Redesigning a Minibinder Against a Blue-Light-Activated Protein

The starting design was a helical minibinder of 92 residues that laid its second and third helices against a blue-light-activated protein from Methylobacterium gregans, possibly a single domain of it. All structures and binding effects described here were computed, not measured.

Target sequence: MNAHLPAPSPVVLVVEDESLVRMVAVDILEDEGFTILEAANADEAWAILEGRADIGVLFTDVNMPGMMDGLALATLVAERWPHIRLVITSGRRGFGNSEMPDNGQFVQKPYRQIDLMSAIAHAA

Starting binder sequence: SSLERERDMLSEEVRKFLYKKLKELYDEVKDMNKEAKDVLELLIVLVEFGERTHTNAIKNLEAILEHVKEKIGDKKAKDIIKEMLDVLRKNQ

Structure prediction before any mutation:
Amino acid sequence: MNAHLPAPSPVVLVVEDESLVRMVAVDILEDEGFTILEAANADEAWAILEGRADIGVLFTDVNMPGMMDGLALATLVAERWPHIRLVITSGRRGFGNSEMPDNGQFVQKPYRQIDLMSAIAHAA
Amino acid sequence: SSLERERDMLSEEVRKFLYKKLKELYDEVKDMNKEAKDVLELLIVLVEFGERTHTNAIKNLEAILEHVKEKIGDKKAKDIIKEMLDVLRKNQ
């Protein structure tokens, strides 16, 4: 299990449509020492992913509004960039645990800081 | 003026108080306003007591709570927020 431990500080892409919510999420993760990139929606996230090779973690809420929700985005990212780890948050349990990509980690909201950090470290 | 040291740190006691109050606020407003619900879920993480004793993110906590107070019409929620703001301002 621990034959190769993940690097502790991956570049994390945070996808969140509400600017205040996104700011708080970024603040928390930056305080933990991660380098953060931000996107307000799936289109912005995709453009960033296509332009950067150093993104190691996608952090998104499953219930992101718009044409593509966070799970759909994560599924497409897993297909296109299988090296990117997925951390998907949700306020509702059981939205289809079997639908999670192999590299995905689900984090139930409201979550504690240790649960968030564990998911990011595990996903990376 | 110059209260930088006090504003950069929250004691464990203050963090425990804020955690409890944020949970009460969350329960009060989670079905009333989606933005408030989403923000509060993260604020609970932000103030979680434990090994982290201070962060730059704490600097934004007062402004975020004022924003939530302005968006919520619920009197009980506003009273909970006021209690937290009072404590934050006394501990700057």

Binder residues Val39, Leu42, Leu43, Val45, Leu46, Ile64 and His67 covered a nonpolar stretch of target helix that included Leu20, Val21, Val24 and Ile28. Leu42 and Val45 also reached the target loop around Tyr111. At the edges, the binder's Asp38 and Glu41 paired with target Lys109, while its Arg52, Thr55 and Asn60 met target Asp27, Asp31 and Glu32. Each round altered the best design so far and was compared with it.

Round 1 tested E35R+D38F. Binder Glu35 lay against target Glu18, while Asp38 touched Val21 and paired with Lys109, close to the like charges of Glu16 and Glu18. The pair was predicted to be strongly deleterious. No reliable binding arrangement emerged. Two larger side chains may have crowded this polar edge, although neither could be blamed individually.

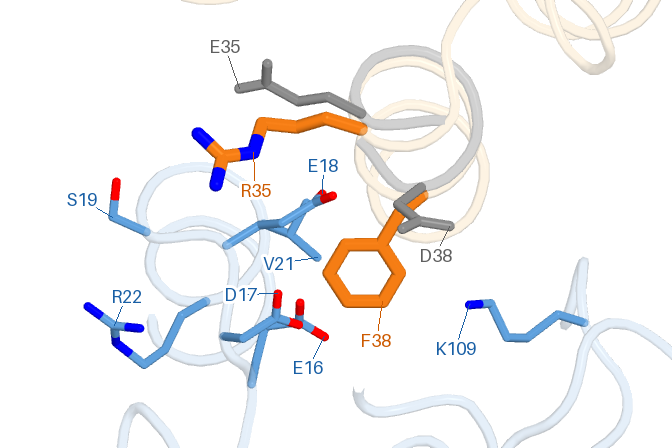
E35R+D38F overlaid on the earlier pose near target Glu18, Val21 and Lys109, with old side chains in gray, new ones in orange and target residues in blue. Each close-up shows one of several predicted models, with close polar atoms joined by dashes; only those that persist from model to model count as bonds in the text.

Round 2 made L42M+V45I. Leu42 sat among target Val21, Val24, Ala25, Ile28 and Tyr111, and Val45 touched Ile28 and residues 111 to 113. The prediction was deleterious. Met42 kept only Val24 and Tyr111, Ile45 met Pro110 and Arg112, and binder Asp38 lost its salt bridge. The new shapes apparently fitted the target helix less well.

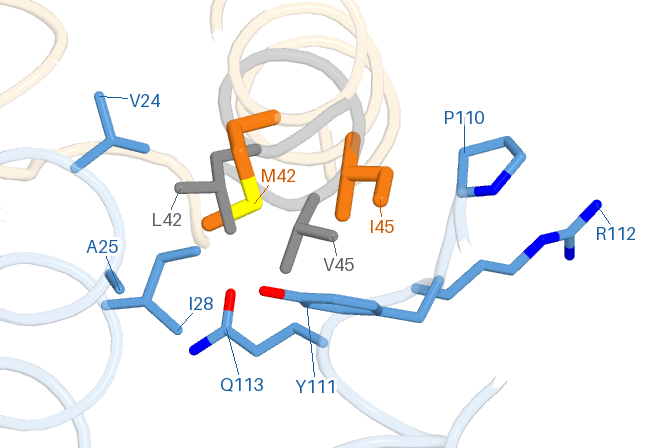
L42M+V45I beside target Val24, Ile28, Tyr111 and Arg112.

In round 3, N60P replaced an asparagine that hydrogen-bonded to target Asp27. It was predicted to be strongly deleterious, and the binder's placement became uncertain. Proline cannot donate a hydrogen bond and constrains the backbone, either of which may have mattered in this version of the interface.

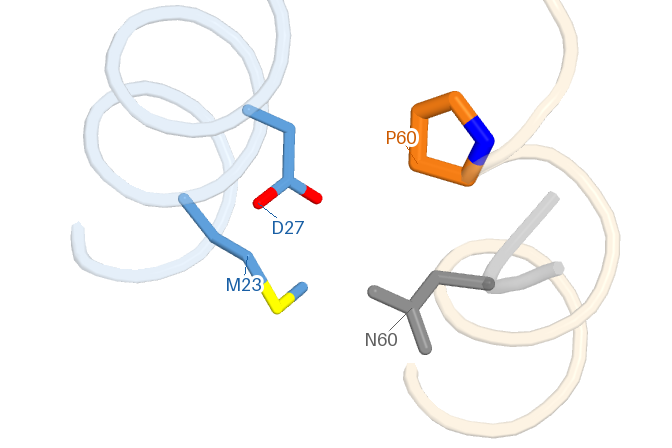
N60P near target Met23 and Asp27.

Round 4 tried L42A, shortening the leucine that spanned the target helix and Tyr111. This was predicted to be deleterious, with no dependable model of the complex. A methyl group probably left too much of that central space empty.

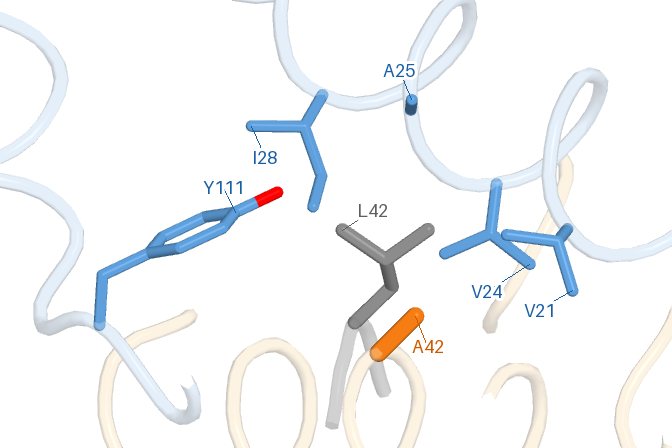
L42A among target Val21, Val24, Ile28 and Tyr111.

L42V+L46A followed in round 5, altering the same leucine and another that touched target Ile28. The predicted effect was strongly deleterious, and the binder found no convincing position. Shrinking both side chains likely removed much of the packing that located its second helix.

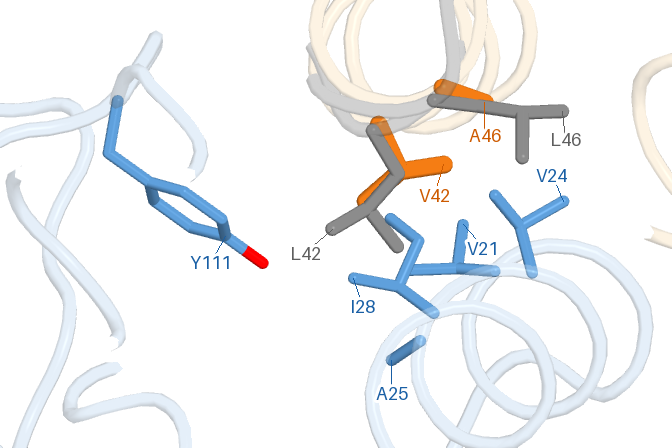
L42V+L46A facing target Val24, Ile28 and Tyr111.

Round 6 introduced R52K. The arginine, in a binder loop, formed a salt bridge with target Glu32 and a hydrogen bond to the backbone of Asp31. Lysine was predicted to be deleterious and gave no trustworthy pose. Because the charge was conserved, reach or hydrogen-bond geometry probably made the difference.

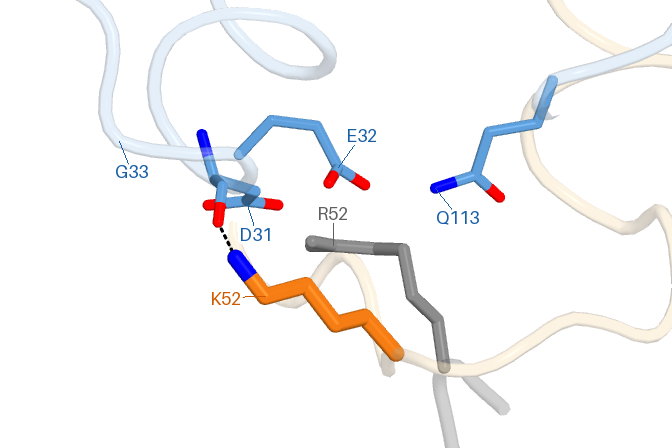
R52K near target Asp31 and Glu32.

Round 7 tested H67E, at a histidine resting on target Leu20. The change was predicted to be beneficial and was carried forward. Glu67 still touched Leu20, but binder Glu35 now hydrogen-bonded to target Ser19 and to the backbone of Ser19 and Leu20. Binder Asp38 moved away from the like charge of Glu16, also giving up Val21 and Lys109. An acidic side chain suits the exposed amides at the start of a helix, so the gain may have come indirectly from this reseating.

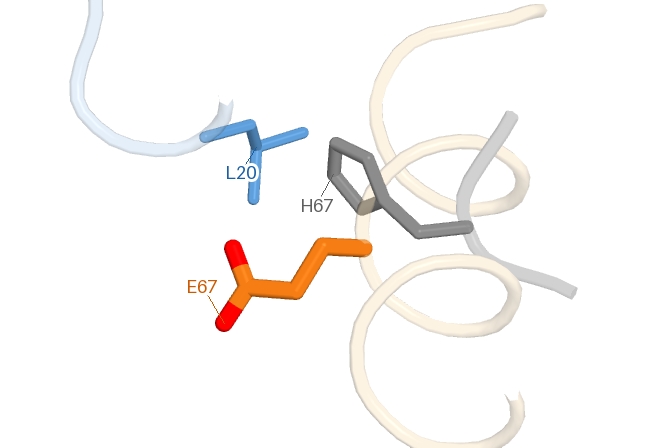
H67E beside target Leu20.

In round 8, E41D shortened a glutamate that now lay against target Pro110. The result was deleterious in the prediction. Asp41 kept that contact, but the binder shifted: Glu35 lost hydrogen bonds to target Ser19 and approached the like charge of Glu18, while Asp38 regained Lys109. The longer side chain may have helped maintain the previous seating.

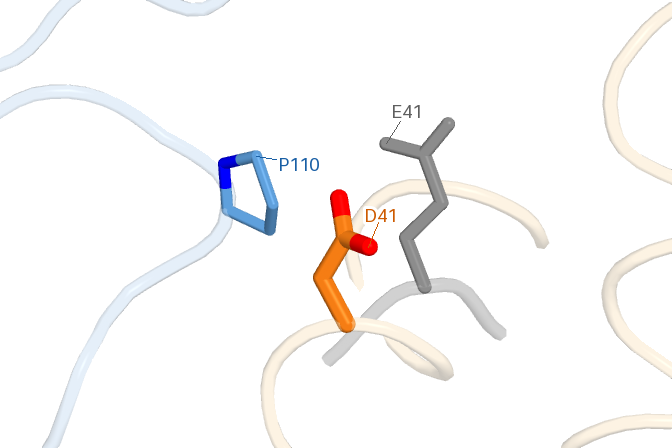
E41D beside target Pro110.

Round 9 combined F49Y+K71R. Phe49 rested on target Arg112, and Lys71 on Leu20. Together they were predicted to be deleterious. Both contacts survived, and Arg71 added a hydrogen bond to target Ser19, so the contacts did not explain the loss.

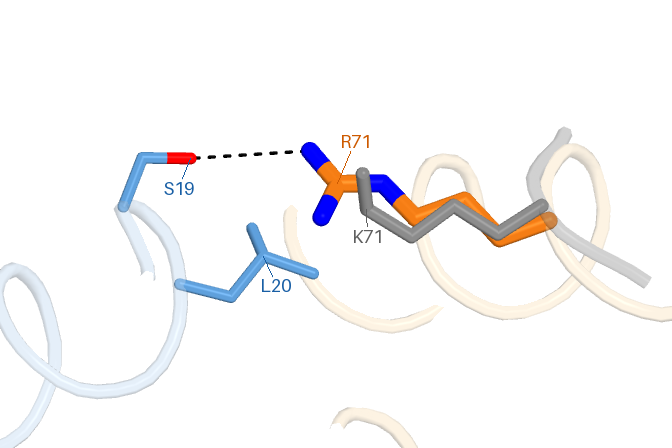
K71R near target Ser19 and Leu20.

Round 10 made L42Q, where the leucine now touched target Val21, Val24, Pro110 and Tyr111. Glutamine was predicted to be strongly beneficial, and the variant became the best design so far. Gln42 kept the packing except at Val21 and added a hydrogen bond to the backbone of Tyr111. Binder Glu51 also gained a salt bridge with target Arg112. Loops often expose backbone groups that need partners, and glutamine could plausibly satisfy one while filling the space that alanine had left empty.

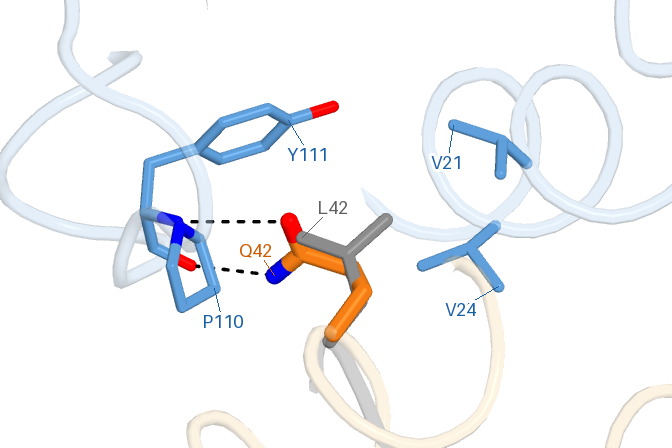
L42Q among target Val21, Val24, Pro110 and Tyr111.

Round 11 tried E41R, at a glutamate that by then only grazed target Pro110. The charge reversal was predicted to be strongly deleterious, leaving the complex poorly defined. So light a contact could not account for this, but repulsion from nearby target Lys109 and Arg112 might.

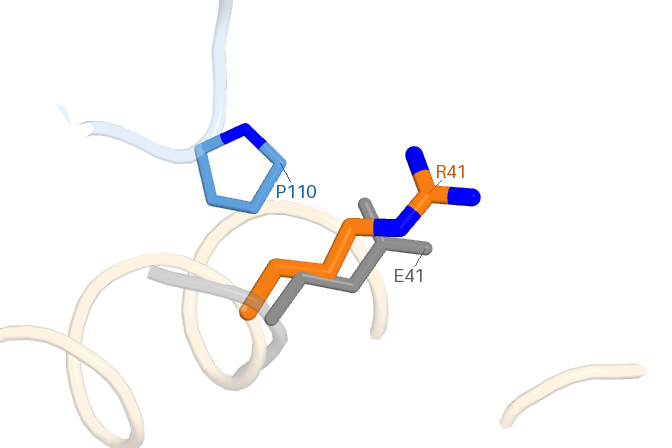
E41R overlaid on the earlier pose beside target Pro110.

Round 12 tested E35N+Q42W. Glu35 hydrogen-bonded to target Ser19 and Leu20, and Gln42 to the backbone of Tyr111. The combination was predicted to be strongly deleterious and yielded no credible pose. Tryptophan may have been too bulky and asparagine too short, but their effects were not separated.

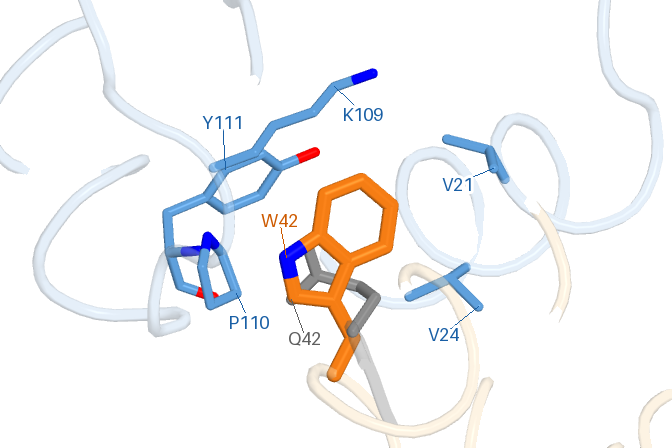
Q42W near target Val24, Pro110 and Tyr111.

R52Y+N60P came in round 13. Both old residues now engaged target Asp27, Arg52 through a salt bridge and Asn60 through a hydrogen bond and packing. This pair was predicted to be beneficial and was retained. Tyr52 hydrogen-bonded to Asp27 and lay against it and Ile28, while Pro60 rested on Asp27. Binder Glu51 gained a hydrogen bond to the backbone of target Ile114, although Gln42 lost Val24 and Ile64 lost Met23. Proline, costly in round 3, was perhaps acceptable now because position 52 supplied Asp27 with a polar partner. Neither change could be credited alone.

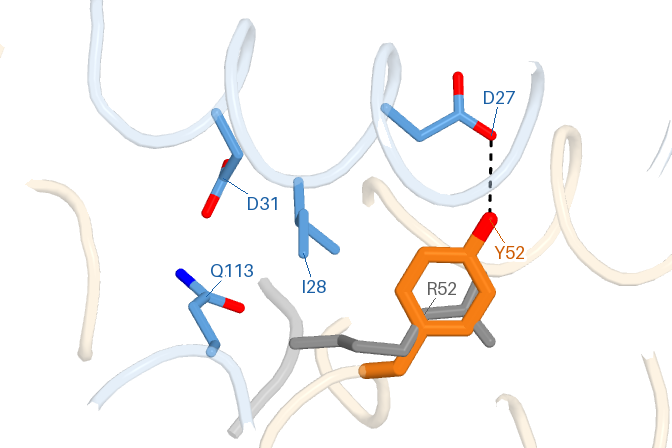
R52Y beside target Asp27, Ile28 and Asp31.

Round 14 made Y52R+E67H, restoring the starting residues in place of the tyrosine on target Asp27 and Ile28 and the glutamate on Leu20. The predicted effect was neutral, and the best design so far stood. Arg52 formed salt bridges with Asp27 and Asp31 and touched Ile28, while His67 kept Leu20. With Gln42 and Pro60 present, either pair of residues apparently served.

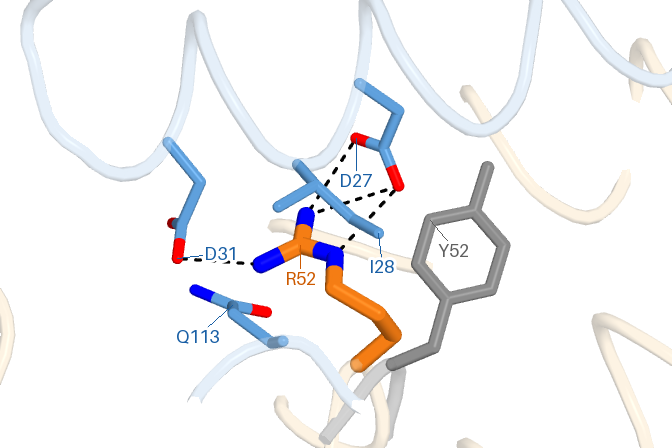
Y52R near target Asp27, Ile28 and Asp31.

Round 15 tested E35Q+K71N. Glu35 touched target Glu18 and Leu20 and hydrogen-bonded at the start of that helix, while Lys71 lay on Leu20. The pair was predicted to be neutral and was not adopted. Gln35 kept just its hydrogen bond to Ser19, Asn71 made no lasting contact, and Gln42 regained target Val24. Neither charge seemed essential at this stage.

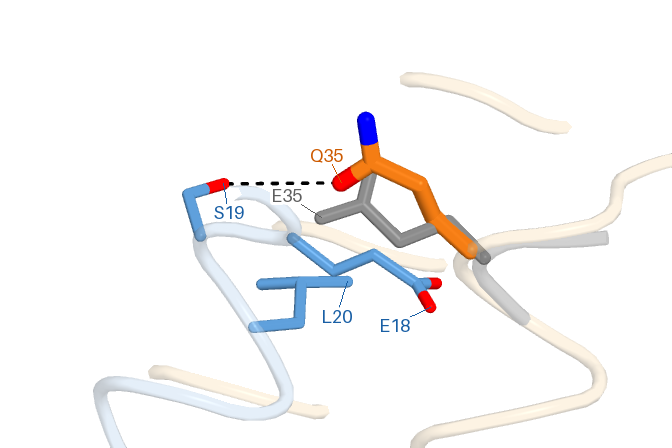
E35Q beside target Glu18, Ser19 and Leu20.

In round 16, L46I altered a leucine that now packed against target Arg112 and Gln113. Its isomer was predicted to be deleterious. Ile46 touched Ile28 instead, and binder Gln42 and Leu43 gained contact with Val24. Branching closer to the backbone apparently traded packing at Arg112 and Gln113 for less useful packing elsewhere.

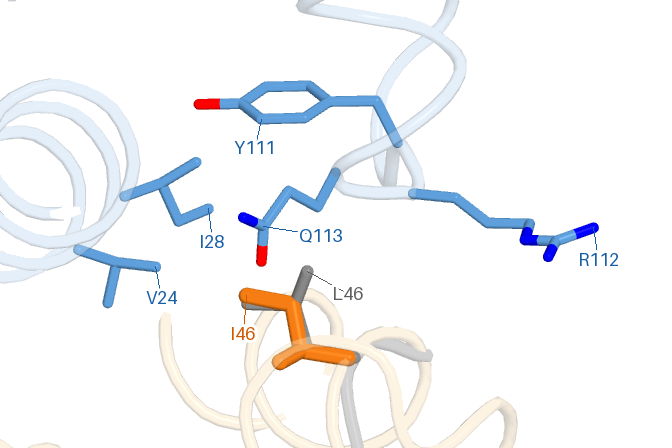
L46I among target Ile28, Arg112 and Gln113.

Round 17 tried F49N, replacing the ring that lay on target Arg112. The prediction was neutral, so Phe49 stayed. Asn49 still touched Arg112, although binder Glu51 lost its salt bridge there and Glu41 left Pro110. Neither the ring nor that salt bridge appeared indispensable.

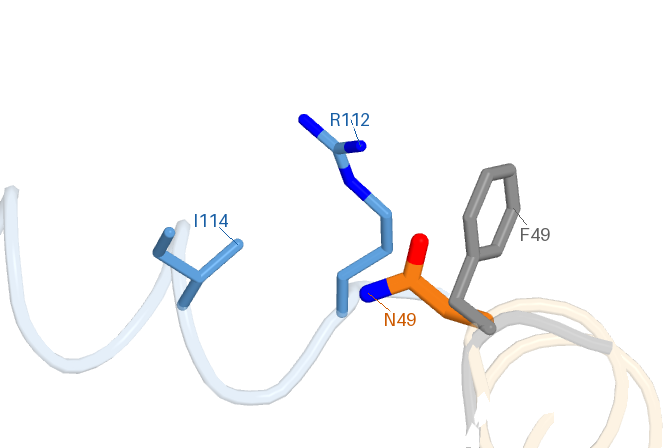
F49N near target Arg112 and Ile114.

Round 18 combined L46A+F49M, at residues that both touched target Arg112, with Leu46 also reaching Gln113. This was predicted to be strongly deleterious. Met49 kept its contact, but Ala46 had no consistent partner, and binder Glu51 lost its hold on Arg112 and Ile114. Since position 49 had tolerated asparagine, the missing leucine was the likelier cause, though it was not tested alone.

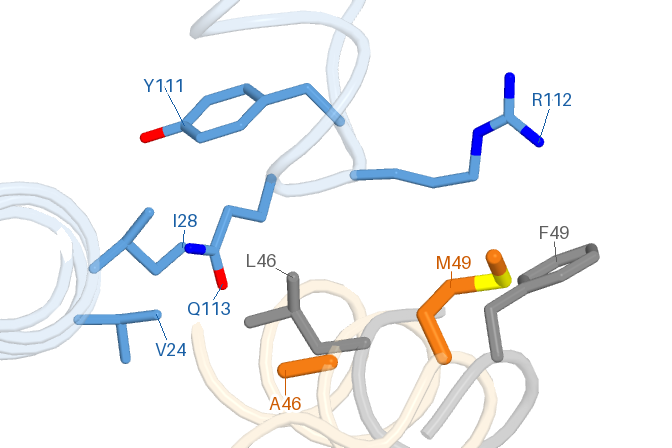
L46A+F49M near target Ile28, Arg112 and Gln113.

Round 19 applied E41R to the current design, whose glutamate packed against target Pro110. As in round 11, it was predicted to be strongly deleterious. The binder adopted a different pose, with Arg41 touching target Val24, Asp27 and Ile28 and forming a salt bridge with Asp31. The positive charge may have favored this acidic patch at the expense of the established interface.

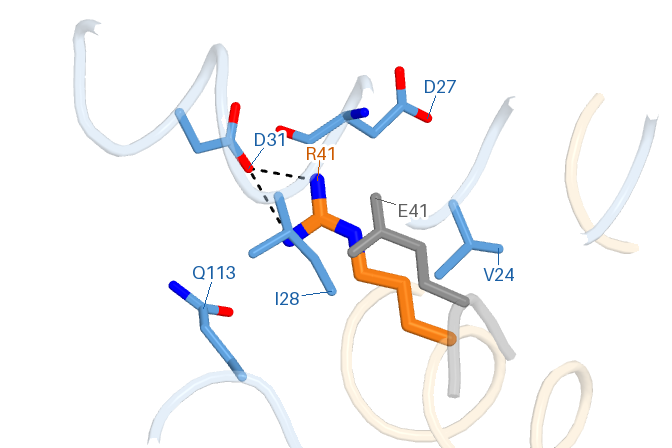
E41R with the old binder overlaid on the new pose, near target Val24, Asp27, Ile28 and Asp31.

The best design overall was that of round 13, carrying L42Q+R52Y+N60P+H67E. It was predicted to bind far better than the starting design, and its interface was modelled with confidence.

Final binder sequence: SSLERERDMLSEEVRKFLYKKLKELYDEVKDMNKEAKDVLEQLIVLVEFGEYTHTNAIKPLEAILEEVKEKIGDKKAKDIIKEMLDVLRKNQ

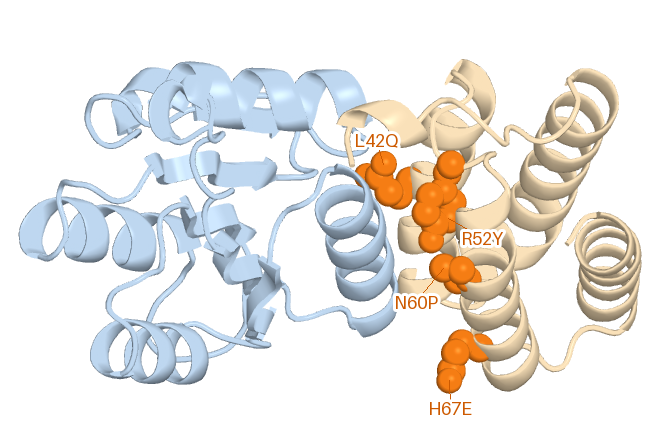
The whole final complex, with the target in pale blue, the binder in pale orange and side chains that differ from the start as orange spheres.

For this target, the predictions favored a binder that gripped the segment from Pro110 to Ile114. The clearest preference was for glutamine at binder position 42, combining packing with a hydrogen bond to the backbone of target Tyr111. Around it, they favored leucine at 46 against target Arg112 and Gln113 and glutamate at 41 beside Pro110, with Val45 and Glu51 completing the grip. At the edges, they favored a long hydrogen-bonding residue at 35, glutamate or glutamine, facing target Ser19, and tyrosine or arginine at 52 facing Asp27. Positions 49, 67 and 71 allowed some variation, and proline at 60 suited only the later context.

The predictions disfavored arginine or aspartate at 41, alanine at 42, isoleucine at 46 and, in the starting design, lysine at 52. Paired changes that shrank 46 or put valine, methionine or tryptophan at 42 also fared poorly. A new hydrogen bond or salt bridge did not by itself ensure better predicted binding, particularly when the binder moved to make it.